# An antibody Fv against a DUF3791 protein, mutation by mutation

The starting design is an antibody Fv that lies across helices and adjoining loops of its target, a DUF3791 domain-containing protein from Bacillota. Nothing here was measured: every structure and outcome comes from a computational prediction.

Target sequence: MNKEAILIIGCMERYRFYKQLSGHEVAELFAHYKLYEYITYFYETISSMGTHCIIRDLDNYINIHTG

Starting design: VH: QVQLVQSGAEVKKPGASVKVSCKASGYTLTNFELHWVRQAPGQGLEWMGRIDPEDGTTKYAPRLQDRVTMTRDTSTSTVYMELSSLRSEDTAVYYCARDLAKISITYWGQGTTVTVSS VL: DVVMTQSPLSLPVTLGQPASISCKSSQSLLDSYGFTSLHWFQQRPGQSPRRLIYHVSNRDTGVPDRFSGSGSGTDFTLKISRVEAEDVGVYYCMQHLQLPLTFGQGTRLEIK

Computed backbone of the complex, before any changes:
């Protein structure tokens, strides 16, 4: 498993736990808002963040792109 | 597991108000918006409005906006829907429902029957 | 407002036979993320609605694979490949593209 996949899984699990989502729901949310692509593109920045920063960053990204 | 548990059935006279509660468990109330949807006997589903429990902001169906108020109490993990100036046409089952980040509705409460009769 | 129109409104089906429900929207339901914001709900007698299908064709958790959704643009279909007794109920399409959220009138599926 490459570094990007490990980071994505880590972000998904932290987000899932913090938001109290099912595995299906976090996957649905990540796919819809293209968070896999976002995390990969900004790998270097996101990989240096702690859990609270990751959650806030992902929430901000979702809110900016909410239609 | 996520649950939305609503208050019990109500019988009201025309002109009265009703306030229905919806208690969330299995997740933090402020993480997701909640919608209210009603269903008259033998009829389809009608969206009434939604509340963002984080800041209390609301959006109401234009047909109901003069009579509906949605509020929340984050300390009890509960949202409320109040409908005033009740008419017989307001007889329905009232549902609260959780939105998944503006994607779709993913959980529904058990429903609250409100009967308006003279 | 986006108008959602279902047909048929009443659908009697023999056990084990297929069923097909049409839903049409008054405008495209394509969102800015490239997903079509059309969802299907099942309401069994005396129960709350439950989500069956999201974004046209994705089955929700625990929904049997005999349920499938399809469509594009403004025309959508829910299919049940082999109707079972537990499928009795009312089926609704819903759009979440914009508020107010709007539903089709519902299709009542019955076993004949």
């Amino acid at each position: 498993m490459n570094k990007e996949a490990i980071l994505i899984i880590g972000c998904m699990e932290r987000y899932r736990f913090y938001k109290q989502l099912s595995g299906h729901e976090v996957a649905e949310l990540f796919a819809h808002y293209k968070l896999y692509e976002y995390i990969t593109y900004f790998y270097e920045t996101i990989s240096s963040m702690g859990t609270h920063c990751i959650i806030r960053d992902l929430d901000n990204y979702i809110n900016i792109h909410t239609g | 597991q996520v649950q939305l548990v609503q208050s019990g059935a109500e019988v009201k006279k025309p002109g009265a108000s009703v306030k229905v509660s919806c208690k969330a468990s299995g997740y933090t109330l402020t993480n997701f918006e909640l919608h209210w949807v009603r269903q008259a006997p033998g009829q389809g589903l009608e969206w009434m409005g939604r509340i963002d429990p984080e800041d209390g902001t609301t959006k109401y169906a234009p047909r109901l906006q003069d009579r509906v108020t949605m509020t929340r109490d984050t300390s009890t993990s509960t949202v409320y829907m109040e409908l005033s100036s009740l008419r017989s046409e307001d007889t329905a089952v009232y549902y609260c429902a959780r939105d998944l980040a503006k994607i779709s509705i993913t959980y529904w409460g058990q429903g609250t029957t409100v009967t308006v009769s003279s | 407002d986006v108008v959602m129109t279902q047909s048929p409104l009443s659908l009697p089906v023999t056990l084990g036979q297929p069923a097909s429900i049409s839903c049409k929207s008054s405008q495209s339901l394509l969102d800015s993320y490239g997903f079509t914001s059309l969802h299907w709900f099942q309401q069994r007698p005396g129960q709350s609605p439950r989500r069956l299908i999201y974004h046209v064709s994705n089955r929700d958790t625990g929904v049997p694979d005999r349920f499938s959704g399809s469509g594009s643009g403004t025309d959508f279909t829910l299919k049940i490949s082999r109707v079972e007794a537990e499928d009795v109920g009312v089926y609704y399409c819903m759009q979440h593209l914009q508020l107010p959220l709007t539903f089709g009138q519902g299709t009542r599926l019955e076993i004949k």

Binder residues are marked HC (heavy chain) or LC (light chain), and unmarked residues belong to the target. Numbering is sequential along each chain, with no antibody scheme applied.

CDR-H3 sits in the middle, with HC Leu100 against Glu25 and Glu28, and HC Ile103 against Leu29, His32 and Tyr33. On one side, CDR-H1 follows Lys19, Gln20 and Leu21. On the other, the light chain gathers around His32. Salt bridges join HC Arg98 to Glu25 and LC Arg51 to Glu28. Each round modifies the working design, meaning the best so far, and is judged against it.

## Round 1: HC Tyr27

The mutation is arginine in place of HC Tyr27, a CDR-H1 residue that only grazes Lys19 and Gln20. The variant is a poorer predicted binder and is set aside. It has no reliable pose, so contacts cannot explain the result, though a positive charge near Lys19 may be unwelcome.

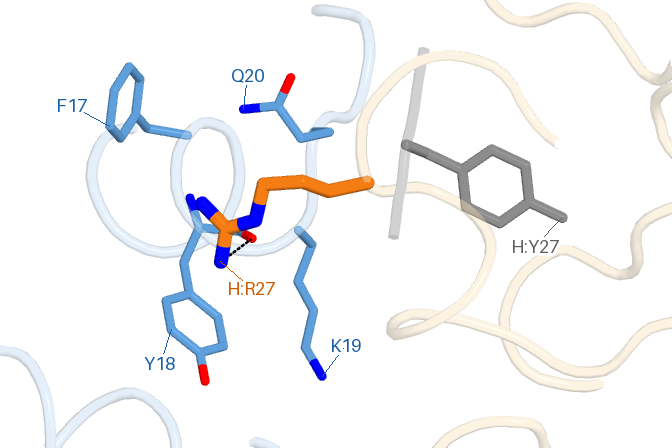
Arginine in place of HC Tyr27 near Lys19 and Gln20, with the old side chain gray, the new one orange and target residues blue. Throughout, dashed lines are the polar contacts of just the one model drawn; the discussion ignores those that don't recur across predictions.

## Round 2: HC Asn31 and LC Phe35

Histidine goes in place of both HC Asn31 and LC Phe35. The asparagine rests on Lys19 and hydrogen-bonds to its backbone, while the phenylalanine covers Ala31 and His32.

The modelled interface improves, and both mutations are kept. HC His31 lies against Tyr18 and Lys19, and LC His35 against His32. His32 also trades a hydrogen bond with LC Asp31 for one with LC His55 and loses touch with LC Tyr33. Broader CDR-H1 packing or a more polar neighbor for His32 could be responsible, but the effects cannot be separated.

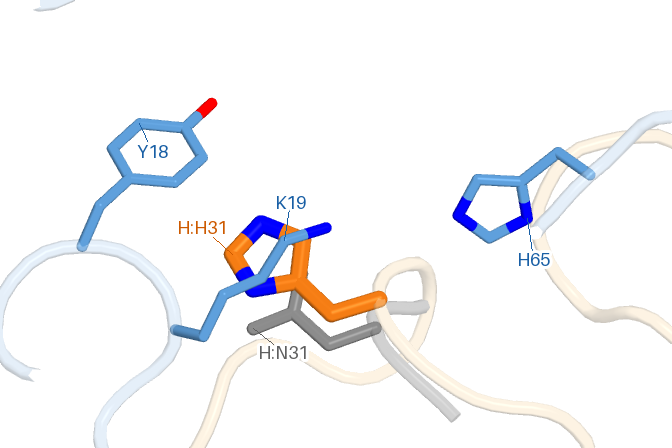
Histidine in place of HC Asn31, with Tyr18, Lys19 and His65.

## Round 3: HC Lys102

Next comes threonine in place of HC Lys102, which at this stage brushes Tyr33, Asn63 and Ile64. This is predicted to be very harmful, so lysine stays. The variant cannot be placed with confidence, and the lysine's light contacts do not account for so large an effect.

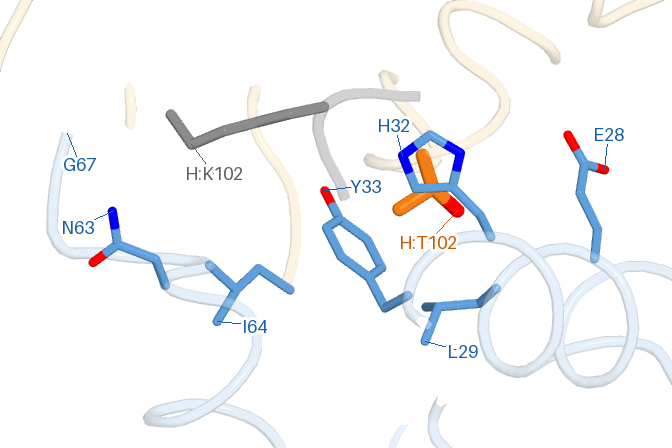
Threonine in place of HC Lys102, laid onto the earlier design's pose near Tyr33, Asn63 and Ile64.

## Round 4: HC Glu33

This round puts arginine in place of HC Glu33, a CDR-H1 residue that scarcely reaches Ile64. The result is a far better predicted binder and becomes the working design.

HC Arg33 hydrogen-bonds to the backbone of Thr66 and Gly67. Further backbone bonds appear from HC Arg50 to Gly67 and from HC Lys102 to Asn63. The end of the target chain offers oxygen acceptors, which probably suit a long, positive donor much better than a carboxylate.

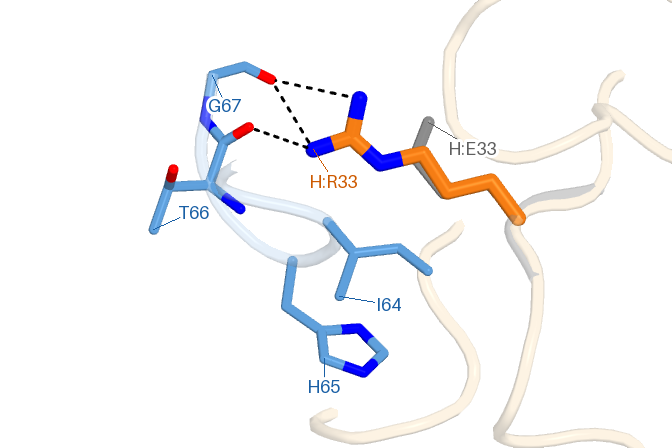
Arginine in place of HC Glu33, beside Ile64, His65, Thr66 and Gly67.

## Round 5: LC His35

Asparagine is tried in place of LC His35, which by now both leans on His32 and hydrogen-bonds to its backbone. The mutation is predicted to strengthen binding and is carried forward. LC Asn35 preserves those contacts and adds a hydrogen bond to the His32 side chain. A compact amide, able to donate and accept, seems well matched to this spot.

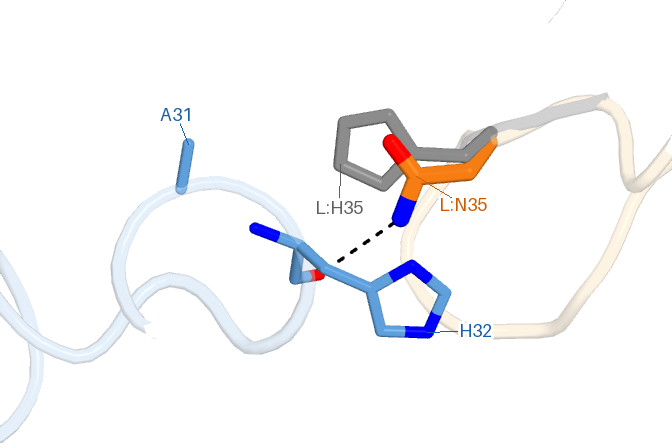
Asparagine in place of LC His35, with Ala31 and His32.

## Round 6: HC Ile103 and LC Tyr54

Phenylalanine in place of HC Ile103 is paired with serine in place of LC Tyr54. The isoleucine nestles against Leu29, His32 and Tyr33. The tyrosine, a framework residue, lies on His24 and Glu28 and hydrogen-bonds to His24.

The modelled interface deteriorates sharply, and neither mutation is kept. No trustworthy pose emerges. Crowding at the center and lost packing on His24 are both plausible causes.

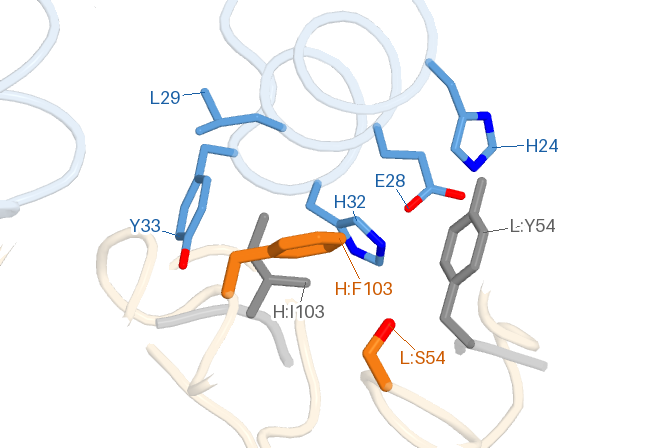
Phenylalanine in place of HC Ile103 and serine in place of LC Tyr54, with His24, Glu28, Leu29, His32 and Tyr33.

## Round 7: HC Ile103

Here the only mutation is leucine in place of HC Ile103, facing Leu29, His32 and Tyr33. It is predicted to weaken binding greatly and is dropped. Leucine reaches the same residues and Glu28 as well, so the contacts offer no explanation. Perhaps moving the branch away from the beta carbon alters the fit or the loop's preferred shape.

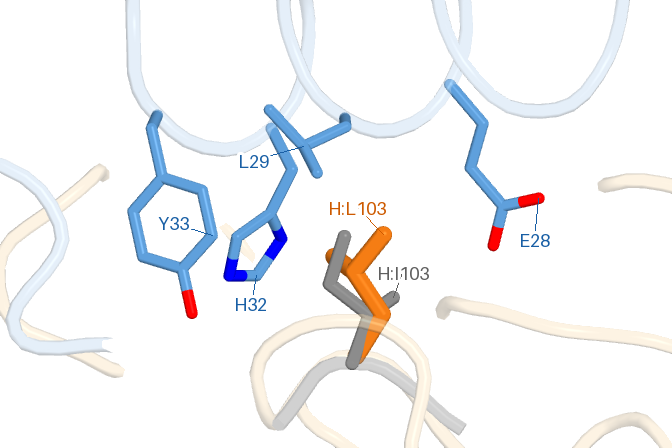
Leucine in place of HC Ile103, among Glu28, Leu29, His32 and Tyr33.

## Round 8: HC Tyr27

Glycine goes in place of HC Tyr27, whose side chain now rests on Gln20. By the score this variant is far inferior, and tyrosine remains.

Glycine hardly meets Gln20, and neighboring HC Thr28 loses a hydrogen bond to it. LC Tyr54 also stops packing against His24, although HC Glu54 gains a bond to His65. Since arginine fared poorly here too, the ring may help hold CDR-H1 in position.

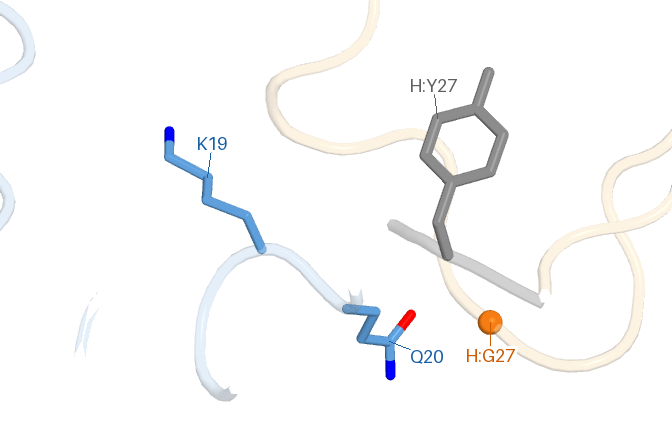
Glycine in place of HC Tyr27, next to Lys19 and Gln20.

## Round 9: HC Ile103

This variant has valine in place of HC Ile103, the residue contacting Leu29, His32 and Tyr33. The mutation is predicted to be harmless but offers no clear gain, so isoleucine stays.

Valine touches Glu28, His32 and Tyr33, while HC Leu100 picks up Leu21 and Leu29, and HC Lys102 loses its packing with Ile64. Valine shares the beta branch that leucine lacks, which suggests that shape matters here beyond simple hydrophobicity.

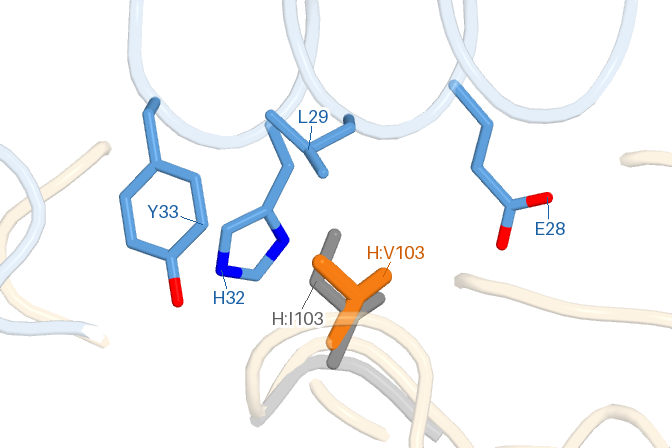
Valine in place of HC Ile103, with Glu28, Leu29, His32 and Tyr33.

## Round 10: HC Tyr107

At the end of CDR-H3, arginine stands in place of HC Tyr107, which only skims Glu25. Predicted binding is essentially unchanged, and the working design keeps its tyrosine. The arginine does form a salt bridge with Glu25. It may add little because HC Arg98 already pairs with that carboxylate.

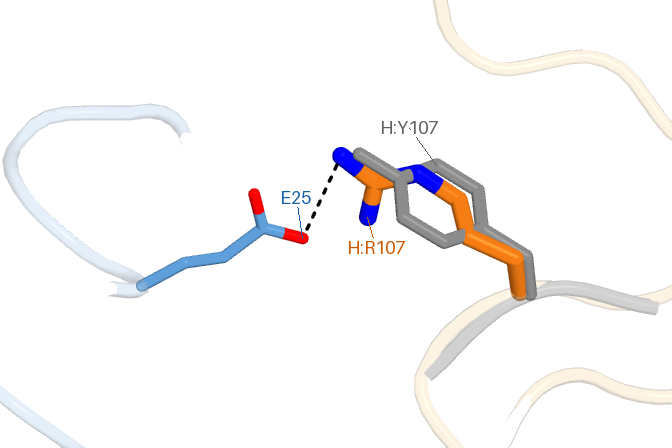
Arginine in place of HC Tyr107, beside Glu25.

## Round 11: HC Lys102 and HC Ile103

Arginine in place of HC Lys102 comes together with leucine in place of HC Ile103. The lysine now lies along Ile64 and hydrogen-bonds to the backbone of Asn63 and Thr66, while the isoleucine meets Leu29, His32 and Tyr33.

The pair makes a much poorer predicted binder and is discarded. Its pose is uncertain. Leucine alone was already very costly, so this says little about the arginine.

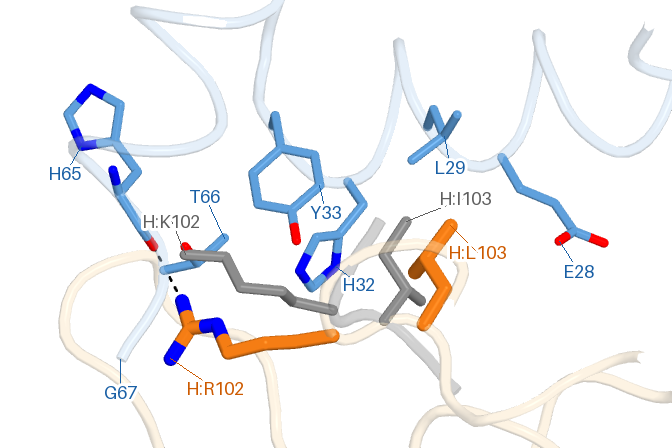
Arginine in place of HC Lys102 and leucine in place of HC Ile103, near Leu29, His32, Tyr33 and Thr66.

## Round 12: HC Ile103 and LC Tyr54

The mutations are histidine in place of HC Ile103 and leucine in place of LC Tyr54. The former site faces Leu29, His32 and Tyr33; at the latter, tyrosine bonds to His24 and covers it and Glu28.

Together they are predicted to be very harmful, and both are left behind. There is no dependable structure to inspect. Histidine brings polarity to an aliphatic position and leucine lacks the tyrosine's hydroxyl, so either could contribute.

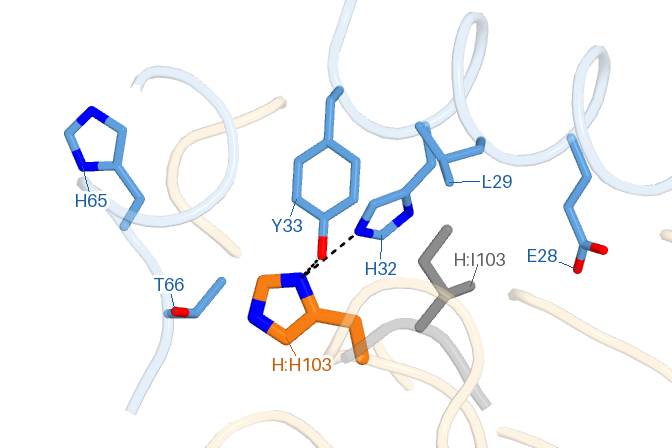
Histidine in place of HC Ile103, with Glu28, Leu29, His32 and Tyr33.

## Round 13: HC His31 and LC Asn35

This round combines glycine in place of HC His31 with aspartate in place of LC Asn35. The histidine lies against Tyr18 and Lys19, and the asparagine bonds to both the backbone and side chain of His32.

Predicted binding weakens substantially, so the working design stands. Glycine makes only glancing contact with Lys19, Ile64 and His65. Aspartate holds the His32 side chain but loses the backbone bond, plausibly because it cannot donate. LC His55 also loses its bond to His32, while LC Tyr33 regains contact there. Neither mutation can be singled out.

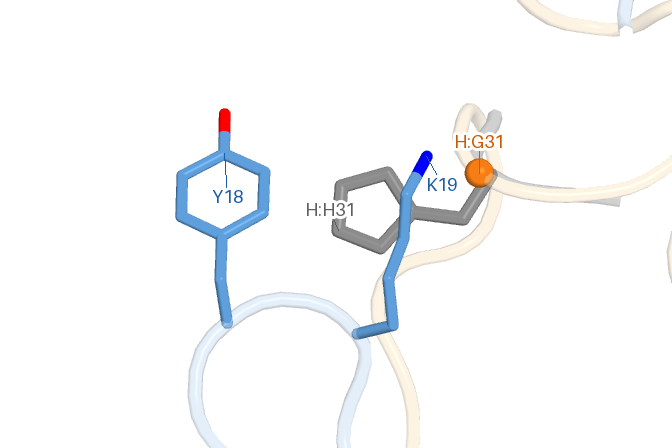
Glycine in place of HC His31, beside Tyr18 and Lys19.

## Round 14: HC Tyr107 and LC Asn35

Aspartate goes in place of HC Tyr107, at the fringe of Glu25, and histidine in place of LC Asn35, the hydrogen-bonding partner of His32. The combination is inferior by the score and is not adopted.

HC Asp107 sets a negative charge close to Glu25, and LC His35 keeps the backbone bond to His32 but not the side-chain one. Reversing round 5 could be enough to explain the decline, so any added cost of repulsion is uncertain.

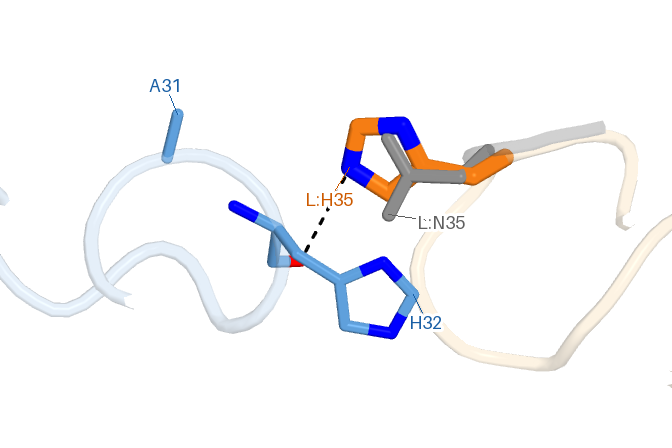
Histidine in place of LC Asn35, with Ala31 and His32.

## Round 15: HC His31

Now tyrosine is put in place of HC His31, over Tyr18 and Lys19. The modelled interface deteriorates, and histidine is retained. Tyrosine keeps that packing and even adds a hydrogen bond to the Tyr18 backbone, so the contacts leave the loss unexplained.

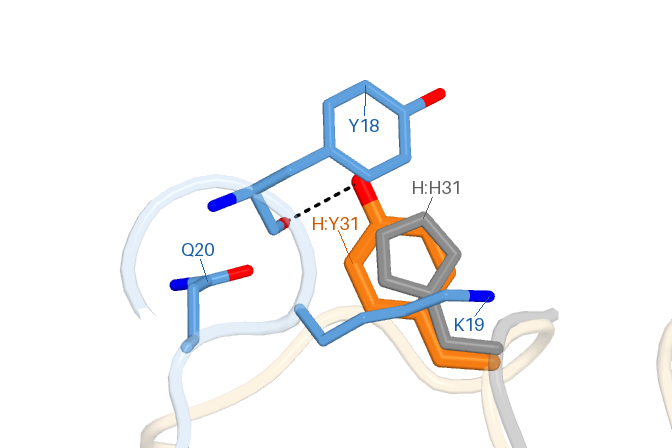
Tyrosine in place of HC His31, near Tyr18, Lys19 and Gln20.

## Round 16: LC Tyr33

The mutation is serine in place of LC Tyr33, which leans on the target's own Tyr33 and bonds through its backbone to Lys34. This gives a far poorer predicted binder, so tyrosine stays. The backbone bond survives, but the packing disappears, as does the bond from HC Arg50 to Gly67. Serine is probably too small to support this edge of the interface.

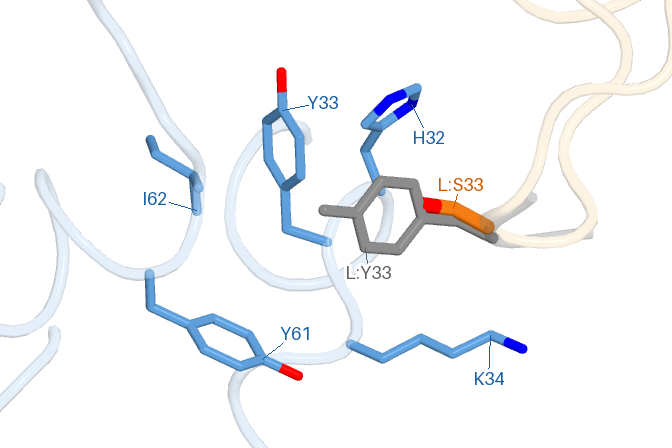
Serine in place of LC Tyr33, with the target's His32, Tyr33, Lys34, Tyr61 and Ile62.

## Round 17: HC Lys102

Tyrosine is tried in place of HC Lys102, which runs along Ile64 and bonds to the backbone of Asn63 and Thr66. It is predicted to weaken binding severely and is not kept. The pose is unresolved, but this and the threonine result suggest that the site prefers a slender, flexible, positive side chain.

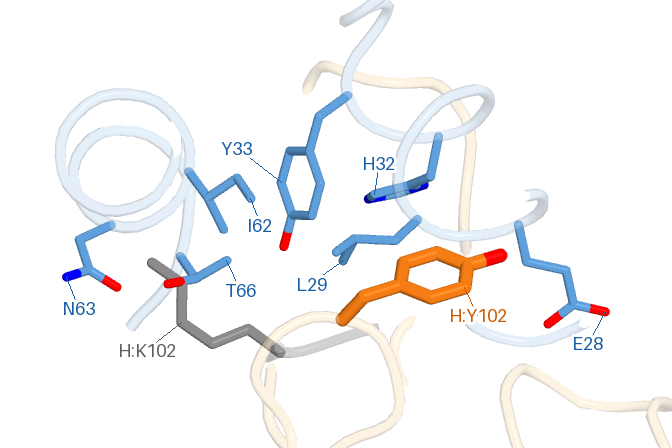
Tyrosine in place of HC Lys102, near Tyr33, Ile62, Asn63 and Thr66.

## What this target wants from a binder

The best design overall is the one from round 5, a far better predicted binder than the start, with a confidently modelled interface. It has histidine in place of HC Asn31, arginine in place of HC Glu33 and asparagine in place of LC Phe35.

Final design: VH: QVQLVQSGAEVKKPGASVKVSCKASGYTLTHFRLHWVRQAPGQGLEWMGRIDPEDGTTKYAPRLQDRVTMTRDTSTSTVYMELSSLRSEDTAVYYCARDLAKISITYWGQGTTVTVSS VL: DVVMTQSPLSLPVTLGQPASISCKSSQSLLDSYGNTSLHWFQQRPGQSPRRLIYHVSNRDTGVPDRFSGSGSGTDFTLKISRVEAEDVGVYYCMQHLQLPLTFGQGTRLEIK

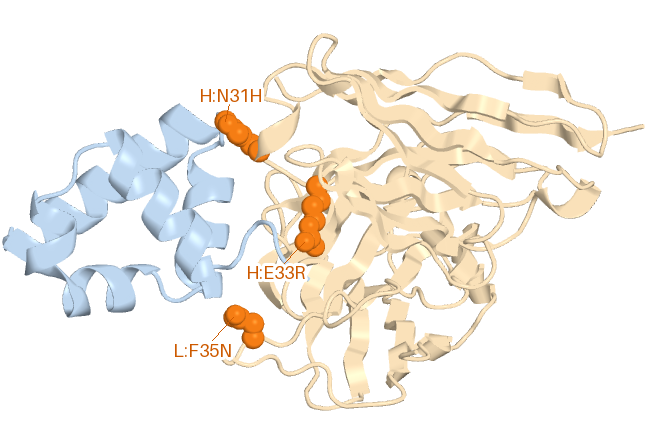
The whole final complex, with the target pale blue, the binder pale orange and side chains that differ from the start as orange spheres.

The predictions favor long, positive hydrogen-bond donors facing the backbone from Asn63 to Gly67, supplied by HC Arg33 and HC Lys102 alongside HC Arg50. Against Leu29, His32 and Tyr33, they favor a beta-branched aliphatic residue at HC 103, either isoleucine or valine. His32 is best served by a small neutral amide at LC 35.

Around this center, the models prefer rings: HC Tyr27 on Gln20, HC His31 on Tyr18 and Lys19, and LC Tyr33 on the target's Tyr33. LC Tyr54 looks worth preserving, though it was never changed alone. The salt bridges from HC Arg98 and LC Arg51 persist in the final model but were not tested.

The predictions argue against glutamate at HC 33, leucine at HC 103, threonine or tyrosine at HC 102, and removing the rings at HC 27 or LC 33. An extra contact is no guarantee either: the salt bridge from arginine at HC 107 brings no predicted gain, and tyrosine at HC 31 adds a hydrogen bond yet makes a poorer predicted binder.